Target, shikimate kinase from Pseudomonadota: MMGAGKTTIGQCIGSLLGGEFLDADWELERRTGRTIEALFGEGEAAFRLREAELLDELTRRSGIVLATGGGAVLRADNRAALGGRGFVVYLHAAPARLWERARVQGGRPLLRVADPLQRLTELYAQRDPLYRECADLVLETAGATPMELADLVVASIARVVEEMGLAGPGAA

Starting minibinder: MSLKEILRELSRFFKSLAERFEEEDEDDFFLLLALFLLLASRFFQENGLERFSRFNITSSGDDDDDDFQ

Backbone model:
């Protein structure tokens, strides 16, 4: 959806701050030399296995921000790795908003069906509960200002850290 | 500085950057979020909080399996 520009900026910021920003799809492309489209062309099951192997590797690293493809949550191993090894932020938008943005941007194969909103709604219905299961924070992006969202992110991280006993680490 | 104080300062930094972005621009929010999470991951890593030095971002609009034949 917002691929190469977002990923490039994240990687630059990561390098400057001594951390690393990774996009799972872009990492698959870099390692294989093939596009995501080509990898899916070999079969979805094979793609999902490659994705799962990559996510298992990446989620063991420290100092990273990892962006995942939308289908990553379909596999239970991935949900366990994402949610069990790190803090998960789910950027939520309702299907109608997703359709509005996709229509303006154009170019997605998803949009070449008779009823793209219905298709987005179906994909959303399958995946939204799975995203919520692994997420530590769900951000409702529609109707909120960036400042309101930033406050929610900070508050959620602080709450989780406090609940996990930062004041007394290492005991228990 | 306590963890809460550091997070408060990061929130103020977020707010100052957020004032420069339009509400509807998801790319601008993603950039702001990525910057904040990278700063937080570095802070947590330096303080030995490895679980919180790993952030995962996922989005409901990132559906790639049905975009490809």
């Amino acid at each position: 959806m917002m691929g190469a520009g977002k990923t490039t900026i994240g990687q630059c910021i990561g390098s400057l701050l001594g951390g690393e920003f990774l996009d799972a799809d872009w990492e698959l492309e870099r390692r294989t030399g093939r596009t995501i489209e080509a990898l899916f062309g070999e079969g979805e099951a094979a793609f999902r296995l490659r994705e799962a192997e990559l996510l298992d590797e990446l989620t063991r690293r420290s100092g990273i921000v990892l962006a995942t493809g939308g289908g990553a949550v379909l596999r239970a191993d991935n949900r366990a790795a994402l949610g069990g090894r790190g803090f998960v932020v789910y950027l939520h938008a309702a299907p109608a908003r997703l359709w509005e943005r996709a229509r303006v941007q154009g170019g997605r194969p998803l949009l070449r069906v008779a009823d793209p909103l219905q298709r987005l709604t179906e994909l959303y219905a399958q995946r939204d509960p799975l995203y919520r299961e692994c997420a530590d924070l769900v951000l409702e992006t529609a109707g909120a200002t960036p400042m309101e969202l930033a406050d929610l992110v900070v508050a959620s991280i602080a709450r989780v850290v406090e609940e996990m006993g930062l004041a007394g680490p290492g005991a228990a | 500085m306590s963890l809460k104080e550091i997070l408060r300062e990061l929130s103020r930094f977020f707010k100052s950057l957020a004032e420069r972005f339009e509400e509807e621009d998801e790319d601008d929010f993603f950039l702001l979020l990525a910057l904040f999470l990278l700063l937080a991951s570095r802070f947590f890593q330096e303080n030995g909080l490895e679980r919180f030095s790993r952030f995962n971002i996922t989005s409901s609009g990132d559906d790639d399996d049905d975009d490809f034949q």

All complexes here were modelled, so both the structures and the binding outcomes are predictions rather than measurements.

## Variant 1: binder position 61

Carrying alanine in place of Gly61, the binder was predicted to attach to the target about as firmly as the starting design. This loop glycine only grazed the target's Leu98 and Arg108, and the alanine similarly grazed Leu91 and Leu98. The binder's Asp67 lost its salt bridge to Arg108, with no evident cost. The added methyl group apparently found little to grip, and glycine stayed.

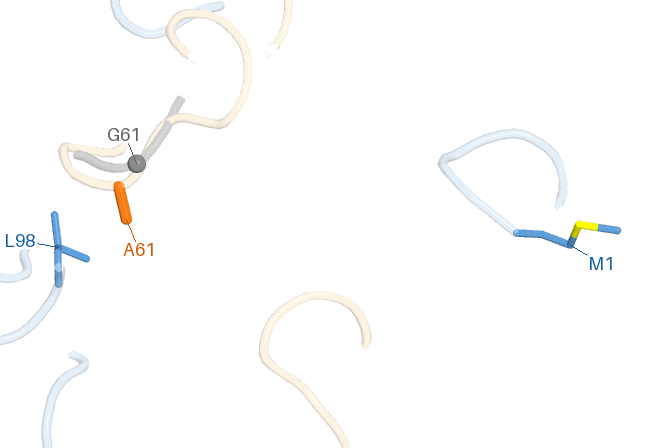
Alanine (orange) in place of the binder's Gly61 (gray), with the target's Met1 and Leu98 in blue. In every panel, a dashed line is a polar contact in that particular model; the text goes by what most predictions agree on, which may be fewer bonds.

## Variant 2: binder position 56

One would expect the variant with threonine in place of Asn56 to bind more tightly than the starting design. The position lies in the binder's strand, whose backbone hydrogen-bonded to the target's Phe87 and Val89. Threonine kept that pairing and the side-chain contacts with Leu82 and Val88, while giving up asparagine's contact with Leu66 and its hydrogen bond to the Leu82 backbone.

The contact losses cannot account for a gain. More likely, threonine's branched side chain favored the strand conformation, and its methyl group suited the nonpolar neighbors. This became the best design so far.

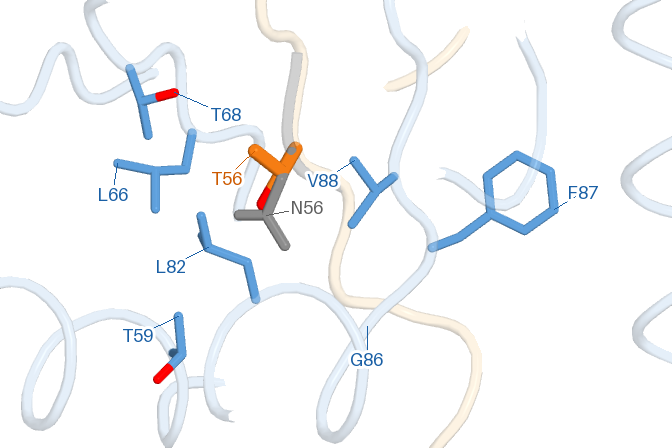
Threonine in place of the binder's Asn56, with the target's Leu66, Leu82, Phe87 and Val88.

## Variant 3: binder position 14

With glutamine in place of Phe14, the binder appeared in the model to bind far less tightly than the best design so far. From the binder's first helix, the phenylalanine ring had covered Ala150, Val153 and Val154, a hydrophobic patch on a target helix. The variant could not be placed reliably on the target, so its contacts are unknown. A polar amide would plausibly be a poor cover for that patch, which offers no side-chain hydrogen-bond partners. Phe14 was kept.

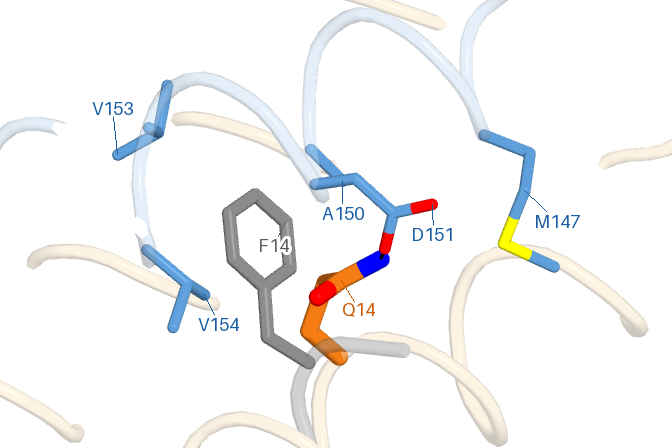
Glutamine in place of the binder's Phe14, with the target's Ala150, Val153 and Val154.

## Variant 4: binder position 14

Modelled in complex with the target, the variant with isoleucine in place of Phe14 was seemingly a weaker binder than the best design so far. Isoleucine just reached the target's Ala150 and lost the ring's contacts with Val153 and Val154. A new contact between the binder's Phe52 and the target's Val160 did not compensate. Together with the larger drop for glutamine, this suggests that the site needs both hydrophobicity and reach. Phenylalanine stayed.

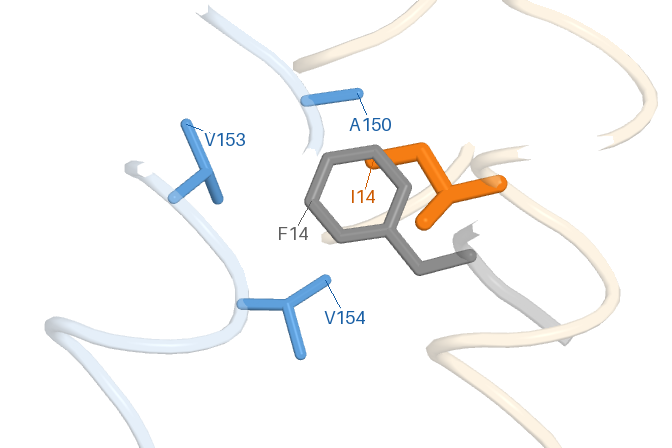
Isoleucine in place of the binder's Phe14, with the target's Ala150, Val153 and Val154.

## Variant 5: binder position 29

Swapping in methionine in place of Phe29 made the binder a stronger one in the prediction. In the binder's second helix, phenylalanine had rested against the target's Leu91, Leu139 and Leu149, whereas methionine lay against the loop residues Thr141 and Ala144. Elsewhere, the binder's Leu38 and Leu39 lost touch with the target's Gly19 and Leu17, respectively.

The contacts alone do not explain the gain, though a flexible hydrophobic chain may fit beside this loop more easily than a rigid ring. Met29 joined Thr56 in the best design so far.

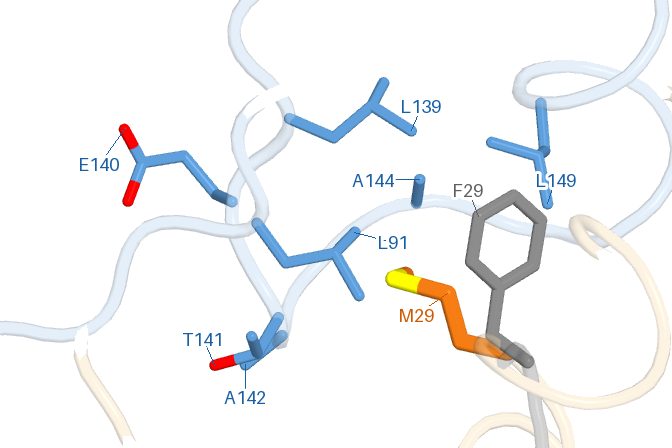
Methionine in place of the binder's Phe29, with the target's Leu91, Leu139, Thr141, Ala144 and Leu149.

## Variant 6: binder position 62

Carrying asparagine in place of Asp62, the binder was predicted to hold the target about as firmly as the best design so far. The loop aspartate had only glancing contact with the target's Gly70 and Arg108. Asparagine brushed those plus Met2 and Thr68. The negative charge evidently contributed little, despite the nearby arginine. The change was not kept.

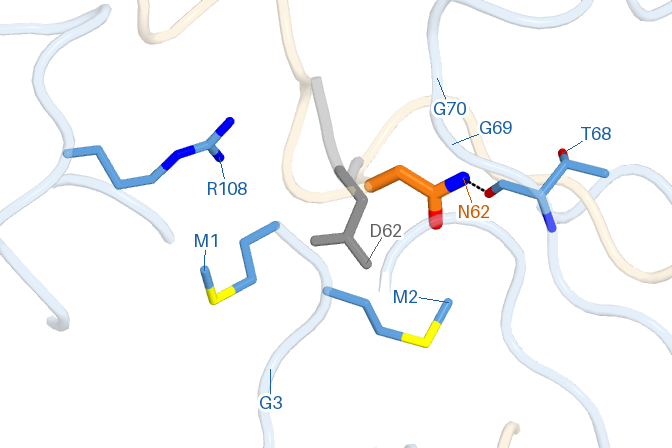
Asparagine in place of the binder's Asp62, with the target's Met2, Thr68, Gly70 and Arg108.

## Variant 7: binder position 21

One would expect the variant with methionine in place of the binder's Phe21 to bind more weakly than the best design so far. Both side chains, in the loop after the first helix, lay against the target's Pro146. The binder's Leu31 lost contact with the target's Ile13, while its Leu3, Glu19 and Leu39 gained contacts.

These shifts give no clear cause. Aromatic rings stack well against proline, so methionine may have made a poorer version of the same contact. Phe21 stayed.

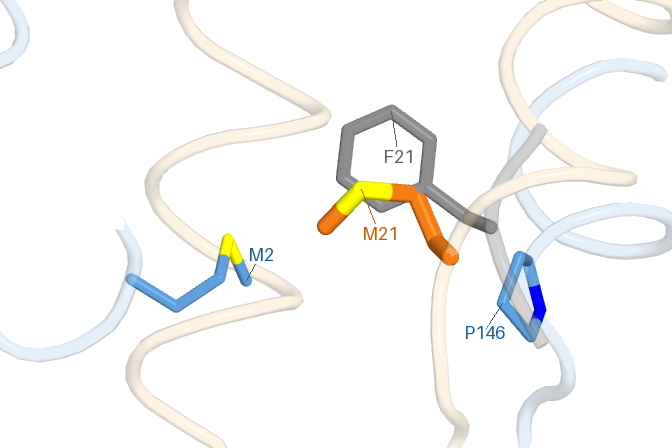
Methionine in place of the binder's Phe21, with the target's Met2 and Pro146.

## Variant 8: binder position 23

With proline in place of Glu23, the binder appeared in the model to bind more tightly than the best design so far. Glutamate, in the same loop as the binder's Phe21, had hardly reached the target's Pro146, but proline settled against it. The binder's Glu50 also gained a hydrogen bond to the target's Ser62, while its Lys15 lost a salt bridge to Asp151, among other shifts.

Proline probably offered a better nonpolar partner and may have stiffened the loop between the helices. Pro23 was carried forward with Met29 and Thr56.

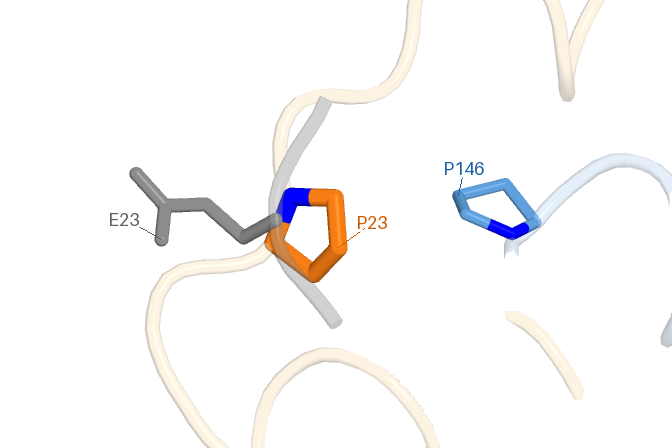
Proline in place of the binder's Glu23, with the target's Pro146.

## Variant 9: binder position 27

The modelled variant with glutamate in place of Asp27 was seemingly no different as a binder from the best design so far. Aspartate, early in the second helix, formed a salt bridge with the target's Lys6, which the longer glutamate only skimmed. That salt bridge therefore seemed to add little, as is common where water competes for the charges. Asp27 was retained.

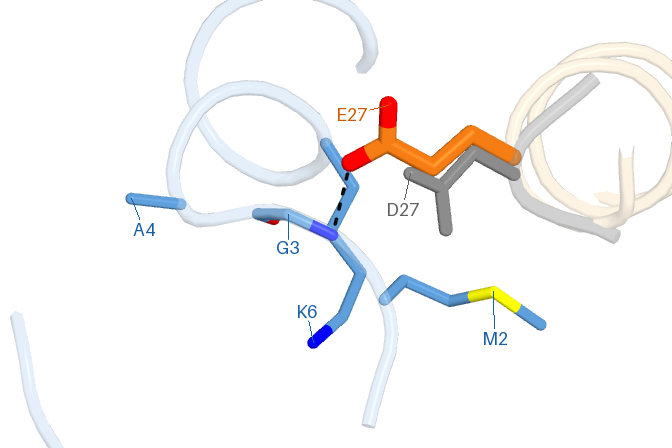
Glutamate in place of the binder's Asp27, with the target's Lys6.

## Variant 10: binder position 7

Swapping in phenylalanine in place of Leu7 left predicted binding about level with the best design so far. Leucine, in the first helix, touched the target's Ala158, and the ring extended this to Ile157 and Val161. The binder's Lys15 and Asp62 gained salt bridges to the target's Asp151 and Arg101, respectively, while Glu50 lost its hydrogen bond. The extra contact brought no net benefit, perhaps because leucine already covered enough of the surface. Leu7 stayed.

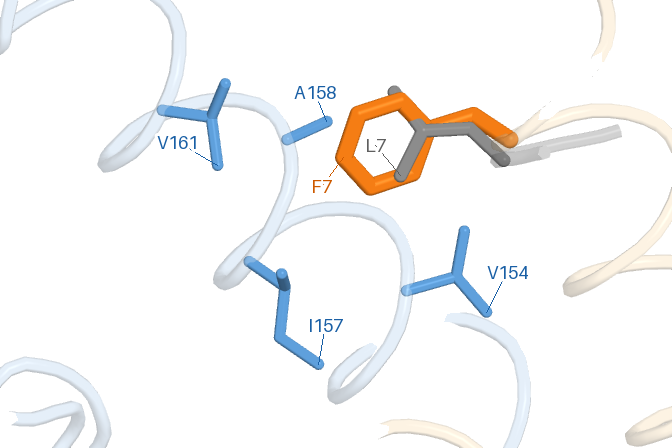
Phenylalanine in place of the binder's Leu7, with the target's Ile157, Ala158 and Val161.

## Variant 11: binder position 62

Carrying glycine in place of Asp62, the binder was predicted to attach about as firmly as the best design so far. In that design, Asp62 made a backbone hydrogen bond with the target's Gly70, which faded to a light touch with glycine. The binder's Asp27 picked up a salt bridge to the target's Arg101. As with asparagine, the aspartate side chain looked dispensable, but the change offered no advantage and was dropped.

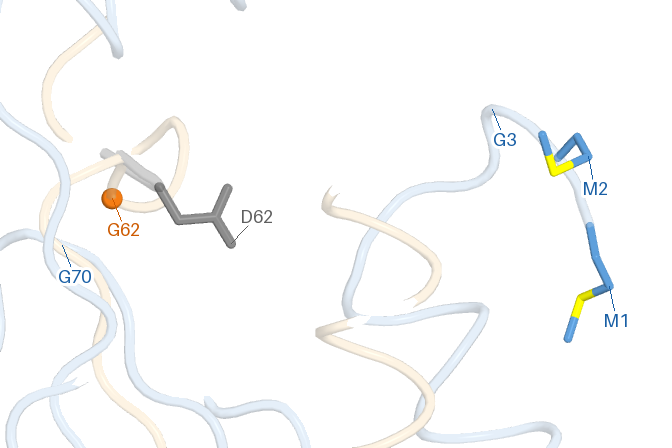
Glycine in place of the binder's Asp62, with the target's Met2, Gly3 and Gly70.

## Variant 12: binder position 69

One would expect the variant with histidine in place of Gln69 to bind about as tightly as the best design so far. The terminal glutamine lay against the target's Phe40 and Glu44 and hydrogen-bonded to the latter, whereas histidine only brushed Arg119. The binder's Asp65 lost contact with the target's Phe47 but also left the like charges of Asp25 and Glu51. These effects may have cancelled, or the tail may simply contribute little. Gln69 was kept.

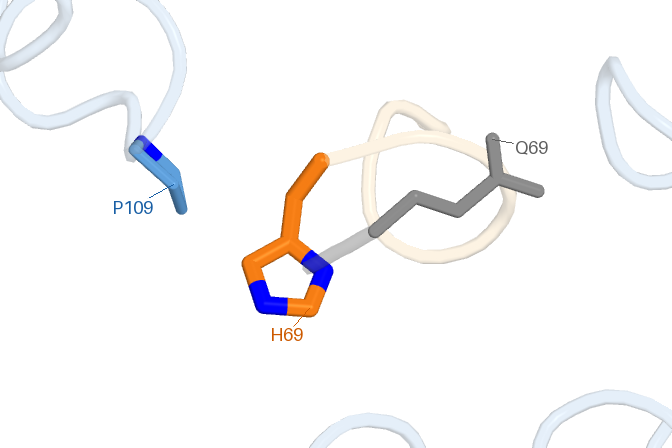
Histidine in place of the binder's Gln69, with the old binder laid onto the new pose and the target's Pro109 drawn.

## Variant 13: binder position 68

With tyrosine in place of Phe68, the binder appeared in the model to bind about as tightly as the best design so far. From the third helix, phenylalanine contacted the target's Ile36, Glu37, Phe40 and Pro109. Tyrosine kept all but Ile36, and the binder's Asp66 lost contact with the target's Arg127. The ring presumably did much the same job with or without a hydroxyl. Phe68 stayed.

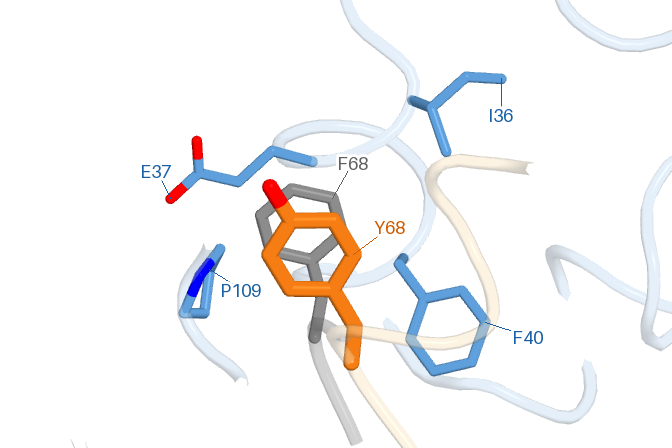
Tyrosine in place of the binder's Phe68, with the target's Ile36, Glu37, Phe40 and Pro109.

## Variant 14: binder position 64

In its modelled complex, the variant with serine in place of Asp64 seemed about equal to the best design so far. Aspartate, in the third helix, rested against the target's Met1, while serine lightly touched Asp25 and Ile36. The binder's Asp65 moved away from the target's Asp25 and Phe47 and gained a salt bridge to Arg127. This acidic stretch seemed able to trade partners at little cost. The change was not kept.

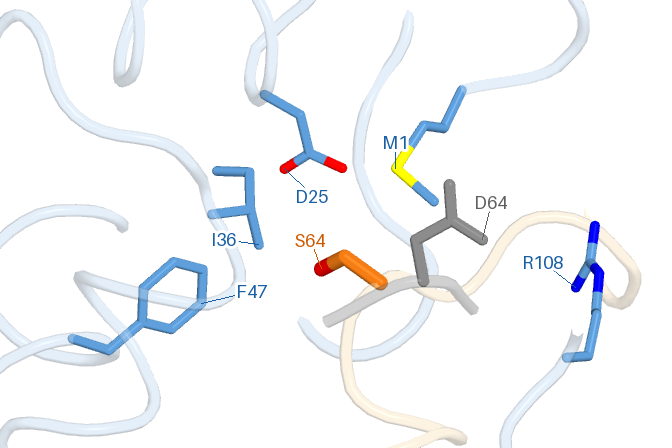
Serine in place of the binder's Asp64, with the target's Met1, Asp25 and Ile36.

## Variant 15: binder position 62

Swapping in methionine in place of Asp62 left the binder about as strong, by prediction, as the best design so far. The backbone hydrogen bond to the target's Gly70 gave way to hydrophobic contacts with Leu110, Leu120 and Leu123, while the binder's Arg54, Asp66 and Gln69 lost contacts. Since asparagine and glycine were also neutral, this position seemed largely indifferent to its side chain. Asp62 remained.

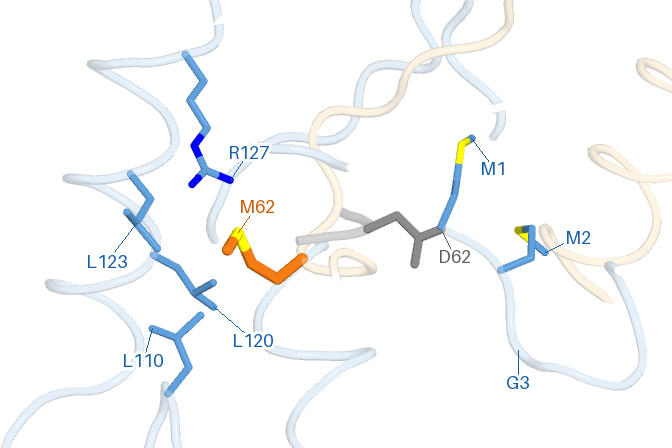
Methionine in place of the binder's Asp62, with the target's Leu110, Leu120 and Leu123.

## Variant 16: binder position 68

Carrying tryptophan in place of Phe68, the binder was predicted to attach about as firmly as the best design so far. Like tyrosine, tryptophan kept the target's Glu37, Phe40 and Pro109 but lost Ile36. The binder's Phe55 and Asp66 also lost contact with the target's Val65 and Arg127, respectively. The site apparently accepted a larger ring without rewarding it, so Phe68 stayed.

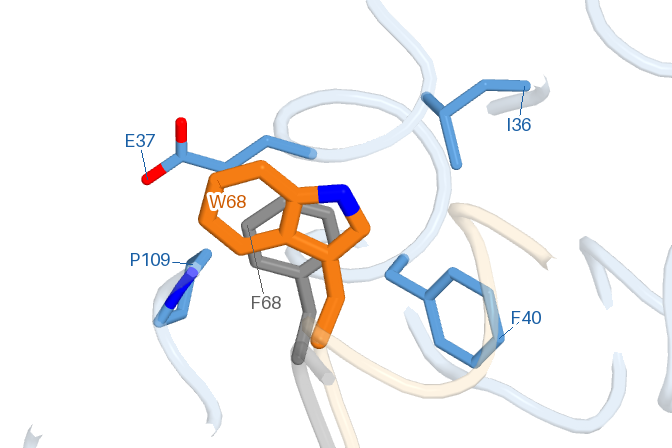
Tryptophan in place of the binder's Phe68, with the target's Ile36, Glu37, Phe40 and Pro109.

## The resulting design and what the target favors

The best design overall combined Pro23, Met29 and Thr56. It was predicted to bind far more strongly than the starting design, with a confidently modelled interface.

Final sequence: MSLKEILRELSRFFKSLAERFEPEDEDDMFLLLALFLLLASRFFQENGLERFSRFTITSSGDDDDDDFQ

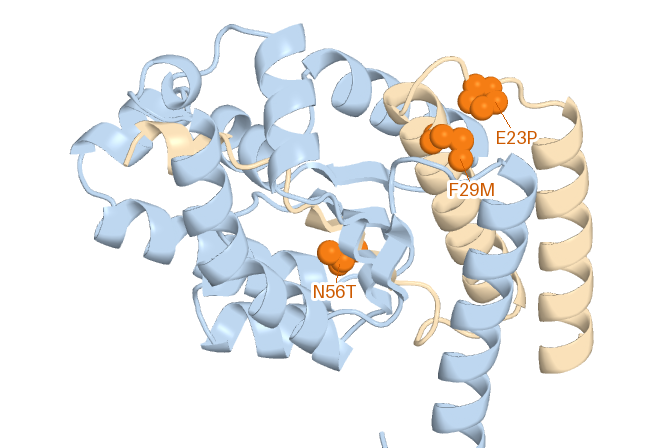
The final complex, with the target in pale blue, the binder in pale orange and the side chains that differ from the start as orange spheres.

The predictions favor well-fitted nonpolar side chains around the target's Ala144 to Val154. Binder position 14 did best with phenylalanine spanning Ala150, Val153 and Val154. Against the target's Pro146, they favor phenylalanine at binder position 21 and proline at 23. At position 29 they favor methionine, which in the final model lay against Ala144, Pro146 and Leu149.

They also favor threonine at binder position 56, beside the target's Leu82 and Val88, within a strand that paired with target strands on both sides. The binder's Phe30, Leu33, Phe36 and Leu38 supplied further hydrophobic contact, though none was varied.

The changes to avoid, on these predictions, are a polar or shorter side chain at position 14 and loss of the ring at 21. Extra bulk at 7 or 68, a longer acid at 27, and the changes tried at 61, 62, 64 and 69 made little predicted difference, even when they added contacts or salt bridges.